A minibinder against a DUF393 domain-containing protein

The starting design is a 94-residue minibinder that lays its third strand alongside a strand of the target, a DUF393 domain-containing protein from Pseudomonadota. All structures here are computed, and each reported change in binding reflects how a structure predictor rates the interface, with nothing measured.

Target sequence: MGDPSTVYYDGGCPVCSREVQFYQGCGGSASFVWVDVTQADEAALGSGLTRDAALARMHLRRADGTIVSGAAAFAEIWWGIHGLRWLGWLLAIPPVGALAEVSYRVFLRMRRLWR

Starting design: GHPDGGYYIVVIARPKRGPDYVIFNIDVFIYRDPGKPDLRVNFSVVFDDDDDDRVLKLPINFKGRDVLIEVYKRDGYYYIRIRSKDYDDEERIQ

Predicted complex (target, then binder):
Amino acid sequence: MGDPSTVYYDGGCPVCSREVQFYQGCGGSASFVWVDVTQADEAALGSGLTRDAALARMHLRRADGTIVSGAAAFAEIWWGIHGLRWLGWLLAIPPVGALAEVSYRVFLRMRRLWR
Amino acid sequence: GHPDGGYYIVVIARPKRGPDYVIFNIDVFIYRDPGKPDLRVNFSVVFDDDDDDRVLKLPINFKGRDVLIEVYKRDGYYYIRIRSKDYDDEERIQ
Repeated sequence: MGDPSTVYYDGGCPVCSREVQFYQGCGGSASFVWVDVTQADEAALGSGLTRDAALARMHLRRADGTIVSGAAAFAEIWWGIHGLRWLGWLLAIPPVGALAEVSYRVFLRMRRLWR
Repeated sequence: GHPDGGYYIVVIARPKRGPDYVIFNIDVFIYRDPGKPDLRVNFSVVFDDDDDDRVLKLPINFKGRDVLIEVYKRDGYYYIRIRSKDYDDEERIQ
């Protein structure tokens, strides 16, 4: 029974929004609070996170205040979602996590074409 | 509710029902005066039908104050609680 993590996502991105909606329908998604950065003042994002950074890539704040972003943030989400926990463990392996981060950066460039 | 220290807090909760869960999309606004809010945050929380013990927490910083927003289910109803050093209020949202 751990305290929830907070996910900061870009609600103006249709792909990002659909992904979040998918997680919200999965078991285990109750472990997260989902904050749409496009609908939150910067002060509501907490310490250590600017609006521009949160819009540039997904961020997750752990219950202890620690912030991770990109592939590390997805790994944390997948660890908490039923059926996806094994993906979160795989991304904790440094070469696997590095590959996932590169793939995510490619997605972010493609997203700029579709915004 | 009239907020402690002269601030006014408005909560708008919008339920969306799924097969075995409910999602609340919640706006929290903090006002000093009517009109433009001093802070707005929109967030979503999910409650599974078979998990009644979860408290969902969103910590925020408002003008240097640590404010904690809690959303939970109790006795079949859903509540939001907004707490800080010198303020604590609970409202039923469903």

On that third strand, the backbones of binder R40, N42 and S44 hydrogen-bond to target D41, Q39 and W34, respectively. Binder F43, V45 and L58 cover the hydrophobic patch formed by target V33 and V35, while binder V41 and I60 meet target A44. From the second strand, binder Y21 and I23 rest against the target helix at G25 and Q24. On the fourth, binder K57 forms a salt bridge with target D3. Mutations always refer to the binder, and each candidate is built on and compared with the working design, the best one so far.

The first candidate, Y21F, ranks about the same as the starting design. Either ring lies against target G25, where the absence of a side chain lets a flat group approach the helix. The tyrosine hydroxyl appears to add little, and Y21 stays.

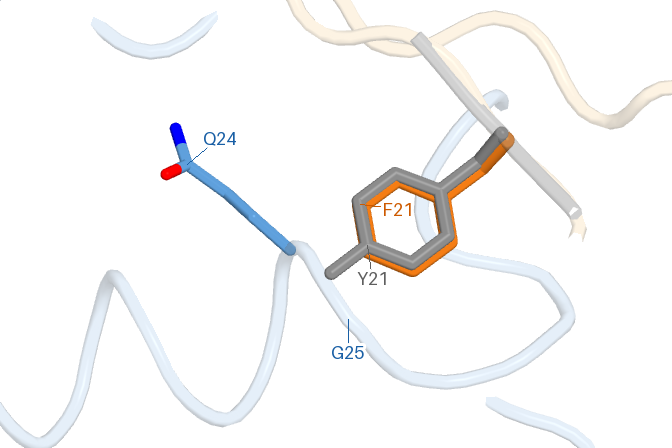
Y21F beside target Q24 and G25, with the old side chain in gray, the new one in orange and target residues in blue. Throughout, dashed lines are the polar contacts of just the one model drawn; a bond that most other predictions lack is treated as absent in the text.

N61S also leaves the ranking essentially unchanged. The fourth-strand asparagine only grazes target A43, whereas the serine variant makes a backbone hydrogen bond to it. That bond needs no particular side chain and brings no evident gain, so the mutation is dropped.

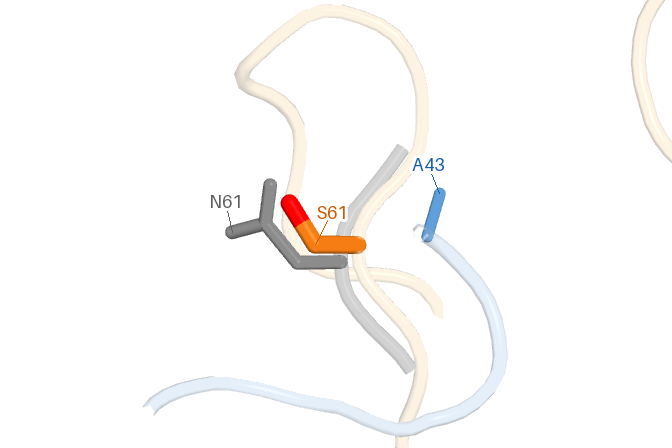
N61S next to target A43.

R40Y is predicted to bind more tightly. Like arginine, tyrosine lies against target Q39 and hydrogen-bonds to it, and the backbone bonds to target D41 persist. The contacts alone do not explain the gain, though a rigid ring may offer the glutamine a steadier surface than a flexible chain does. R40Y enters the working design.

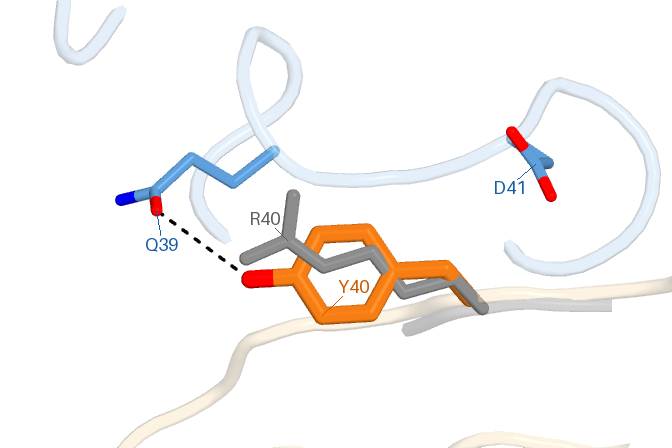
R40Y with target Q39 and D41.

L56Q ranks higher and is carried forward as well. The leucine on the fourth strand leans on target P4; glutamine gives this up and hydrogen-bonds to the backbone of target A30. Neighboring binder K57 now also nestles against target D3 and P4. A slim polar side chain plausibly suits this spot because it can satisfy an exposed backbone group while leaving the lysine room to settle.

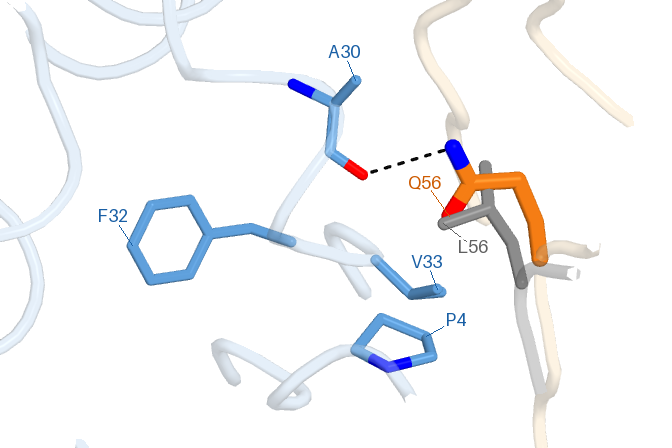
L56Q among target P4, A30, F32 and V33.

Y21D/V41A/F43I is strongly disfavored by the calculation. All three side chains shrink and lose their grip: position 21 on target G25, position 41 on target A40 and A44, and position 43 on target V33 and V35. Binder K57 also slips off target P4. Lost nonpolar contact is a likely cause, but the damage cannot be divided among the mutations.

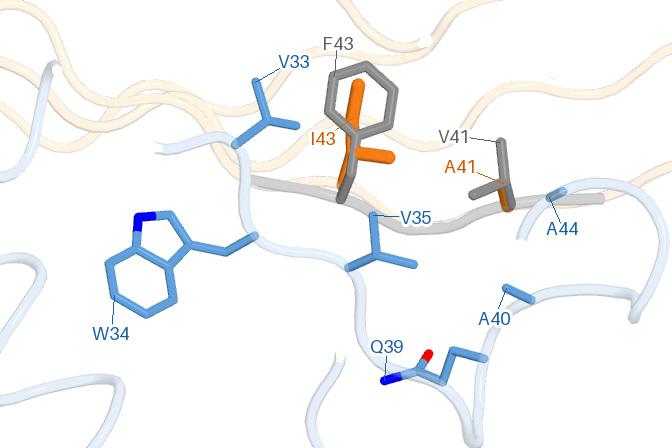
V41A and F43I with target V33, W34, V35, Q39, A40 and A44.

I23N/D38H/K57V ranks lower than the working design. Asparagine trades the isoleucine's nonpolar contact with target Q24 for a hydrogen bond, and position 38 stays at the fringe of target D41. Valine at 57, short and uncharged, loses the salt bridge to target D3 and only brushes P4. That loss may matter, although it is not tested alone.

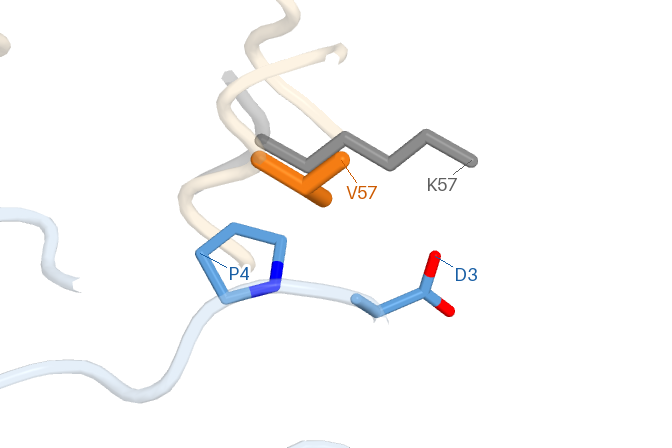
K57V near target D3 and P4.

D51G/R54K/K57F is predicted to bind more weakly. Glycine removes the faint contact between binder loop position 51 and target M1, and lysine at 54 holds target M1 and A30 more loosely than arginine does. Phenylalanine at 57 still reaches target P4 but cannot pair with the charge of D3. Either the loop changes or the missing salt bridge could be responsible.

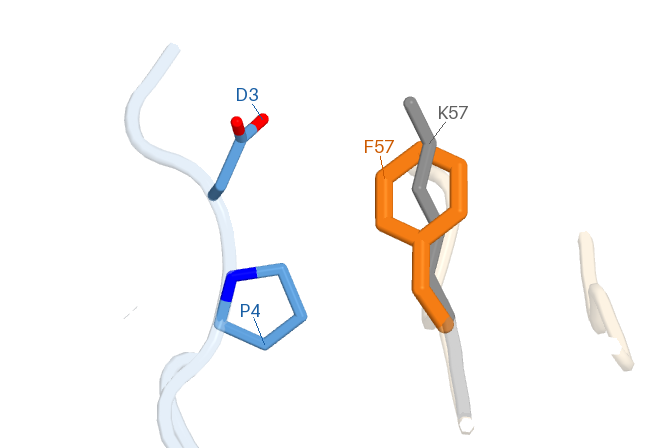
K57F near target D3 and P4.

I12R makes no appreciable difference to the ranking. This first-strand position has no consistent contact with the target as either residue, which probably explains why so large a chemical change goes unnoticed. The working design keeps I12.

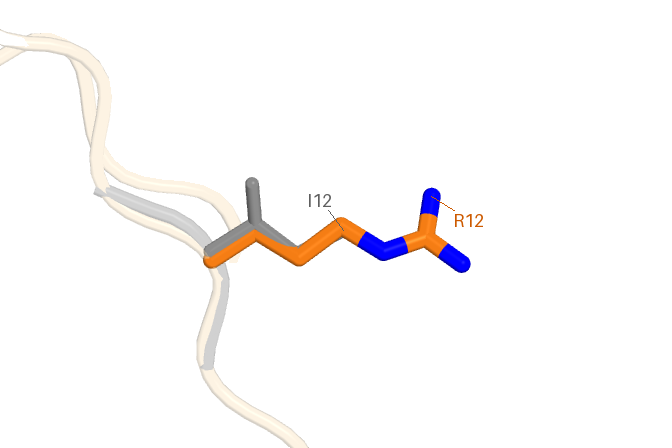
I12R, with no target residue close enough to be drawn.

With V46L, the design ranks worse. Valine on the third strand fits against target Q24 and S29, while the longer leucine contacts A30 instead, and binder Y21 loses its hold on target G25. The space beside this helix seems to suit a compact, beta-branched side chain, a shape that also favors strands.

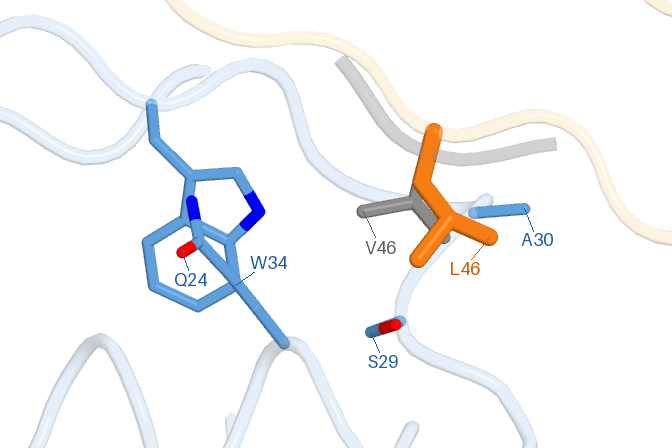
V46L among target Q24, S29, A30 and W34.

L39F ranks level with the working design. Leucine at this end of the third strand meets target A43, and phenylalanine extends the contact to A44, but binder V41 loses touch with target A40. The gain and loss may cancel, and the candidate is set aside.

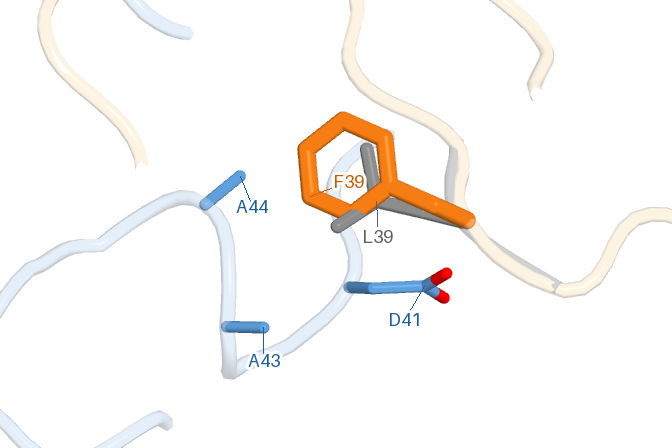
L39F beside target D41, A43 and A44.

D51I/K57L/I60E ranks far lower. The prediction cannot place this binder on the target reliably, so its new contacts are unknown. The mutations alter a peripheral loop position, remove the charge that pairs with target D3, and put a carboxylate where isoleucine covered target A44. The last two are chemically plausible causes, but neither is isolated.

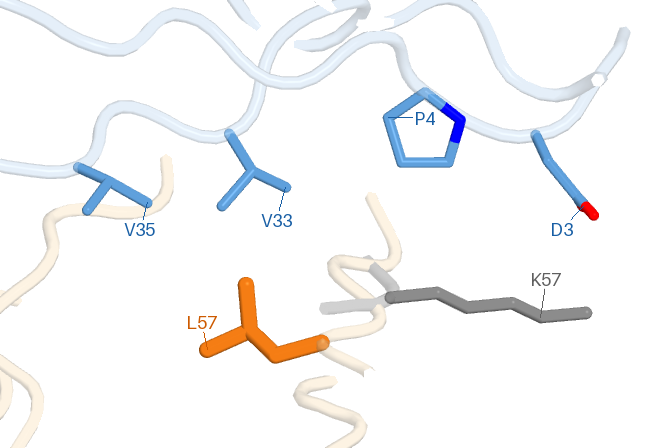
K57L laid onto the earlier design's pose, with target D3, P4, V33 and V35.

F43I/S44V/D51M is predicted to diminish binding. Valine at 44 keeps the backbone bond to target W34 and adds contact with Q24, methionine at 51 reaches target A30, and binder R54 exchanges A30 for a hydrogen bond to target S31. However, isoleucine at 43 again only skims target V33 and V35, binder L58 leaves V33, and binder K57 leaves target P4. This suggests that new peripheral contacts do not make up for a poorly covered hydrophobic patch.

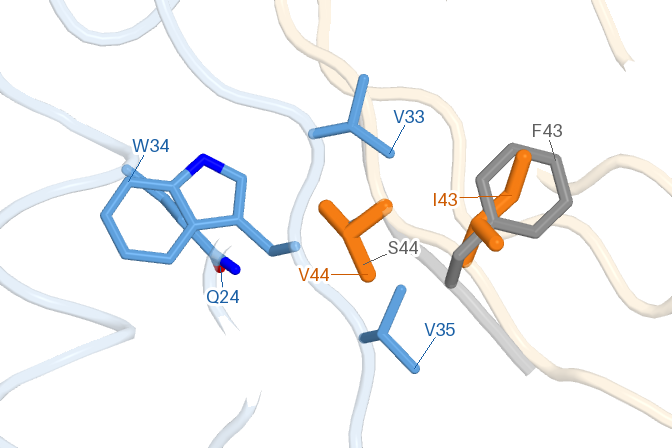
S44V and F43I with target Q24, V33, W34 and V35.

Q56W ranks much worse. Tryptophan preserves a hydrogen bond to the backbone of target A30 and adds contact with target P4, A30 and V33. Its neighbors pay for this, as binder K57 loses target P4 and binder L58 loses V33. The bulky ring probably crowds the fourth strand out of its seat, so the hydrogen bond alone is not enough.

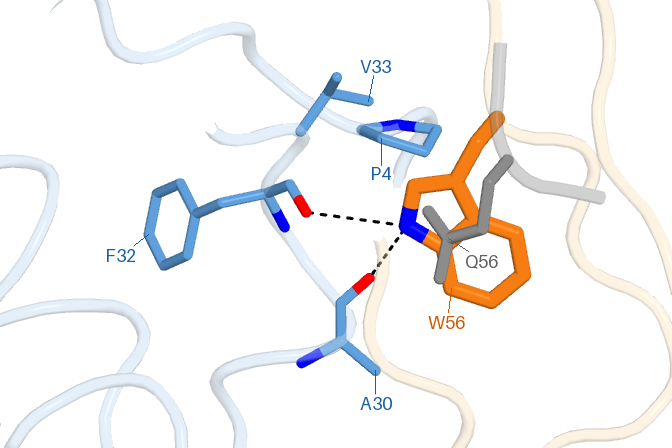
Q56W among target P4, A30, F32 and V33.

For Y40L, predicted binding is much weaker. The backbone bonds to target D41 survive, but both the hydrogen bond and the close contact with target Q39 disappear. Arginine and tyrosine each provide these, which implies that the position needs a long side chain with a polar end.

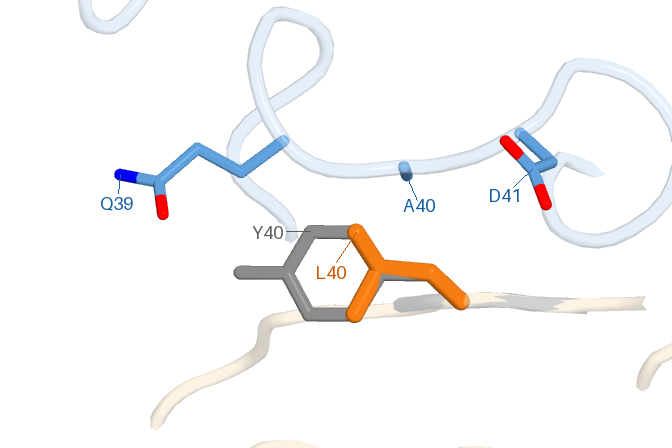
Y40L with target Q39, A40 and D41.

N61Y is neither favored nor disfavored and is not kept. Tyrosine, like asparagine, makes only glancing contact with target A43. Together with the serine result, this suggests that the side chain at 61 matters little.

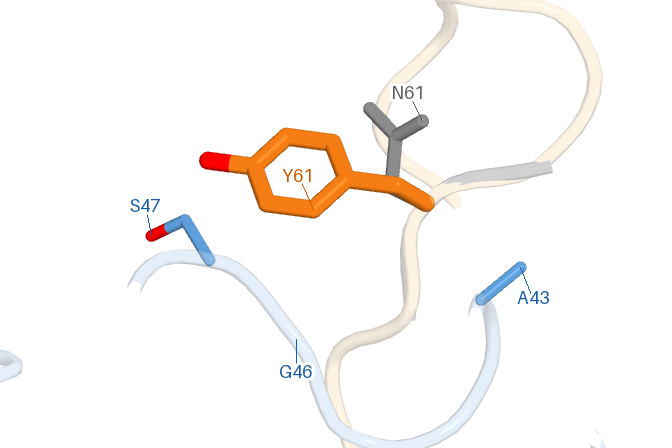
N61Y near target A43, G46 and S47.

The calculation heavily disfavors S44F. Serine sits in the paired strand with its backbone bonded to target W34, and with phenylalanine no dependable bound arrangement emerges. Since that bond survives in the earlier valine-containing candidate, a reasonable inference is that a large ring lacks room here and disrupts the pairing.

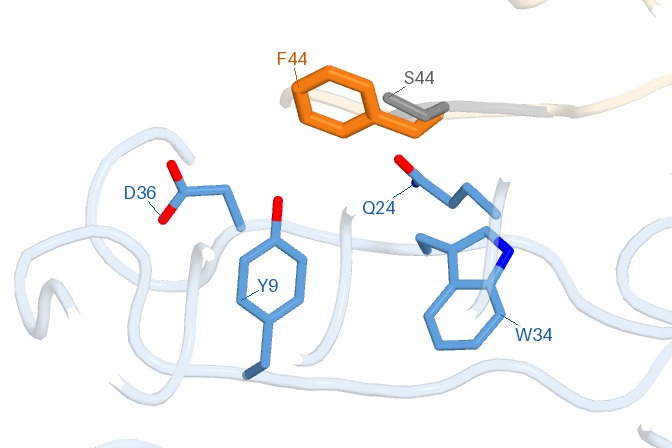
S44F laid onto the earlier design's pose, with target Y9, Q24, W34 and D36.

G5D/L39F/D49Y is predicted to boost binding and becomes the working design. Phenylalanine at 39 again spans target A43 and A44 while binder V41 loses target A40. Loop positions 5 and 49 make no lasting target contact before or after. Because L39F alone is neutral, the gain presumably involves a loop mutation or the combination, but the contacts do not show how.

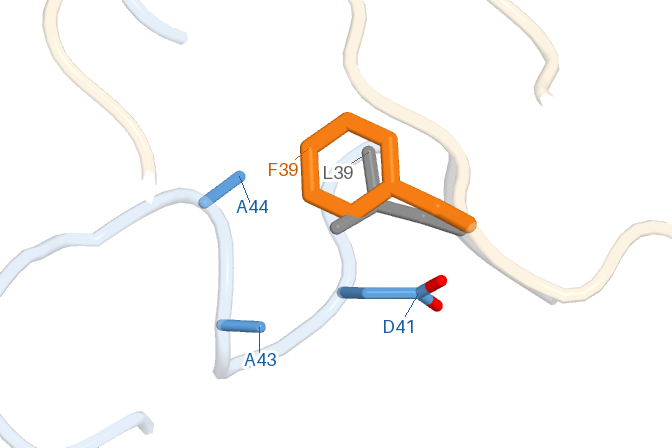
L39F, in the G5D/L39F/D49Y candidate, beside target D41, A43 and A44.

R54M ranks below this working design. Methionine lies against target A30 just as arginine does, so the contacts leave the drop unexplained. Losing a positive charge from the binder's acidic loop region may play a part.

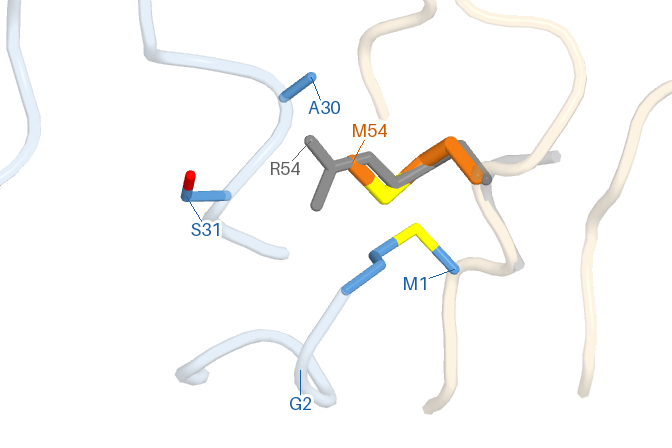
R54M with target M1, G2, A30 and S31.

The best design overall is G5D/L39F/R40Y/D49Y/L56Q, which ranks far better than the start and has a confidently predicted interface.

Final design: GHPDDGYYIVVIARPKRGPDYVIFNIDVFIYRDPGKPDFYVNFSVVFDYDDDDRVQKLPINFKGRDVLIEVYKRDGYYYIRIRSKDYDDEERIQ

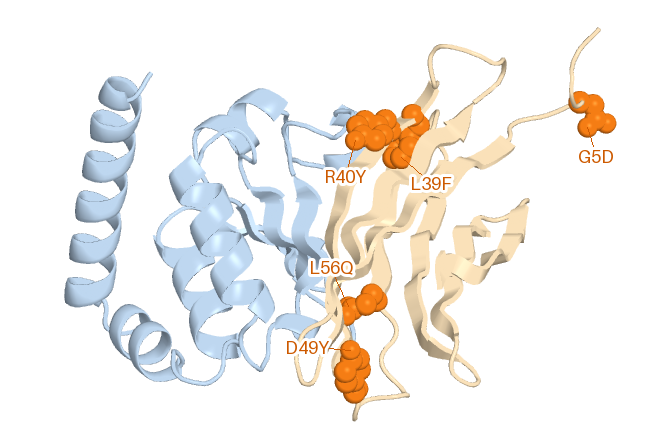
The final complex, with the target in pale blue, the binder in pale orange and side chains that differ from the start as orange spheres.

Against this target, the predictions favor a binder strand whose backbone pairs with target W34, D36, Q39 and D41 through binder positions 40, 42 and 44. Position 40 does best with tyrosine, which both covers and hydrogen-bonds to target Q39. Position 56 favors a slim polar residue that reaches the backbone of target A30. Small side chains suit the region by the target's Q24 helix, with serine at binder 44 and valine at 46, while either aromatic ring tried at 21 serves against target G25. Arginine is preferred to methionine at binder 54.

Evidence from combined mutations also supports keeping binder F43, with V45 and L58, over target V33 and V35, nonpolar V41 and I60 against target A44, and K57 opposite target D3. Binder positions 12 and 61 tolerate the changes tried, as does 39. The calculation disfavors large rings at 44 and 56, leucine at 40 and 46, and added contacts that displace neighboring side chains from the target.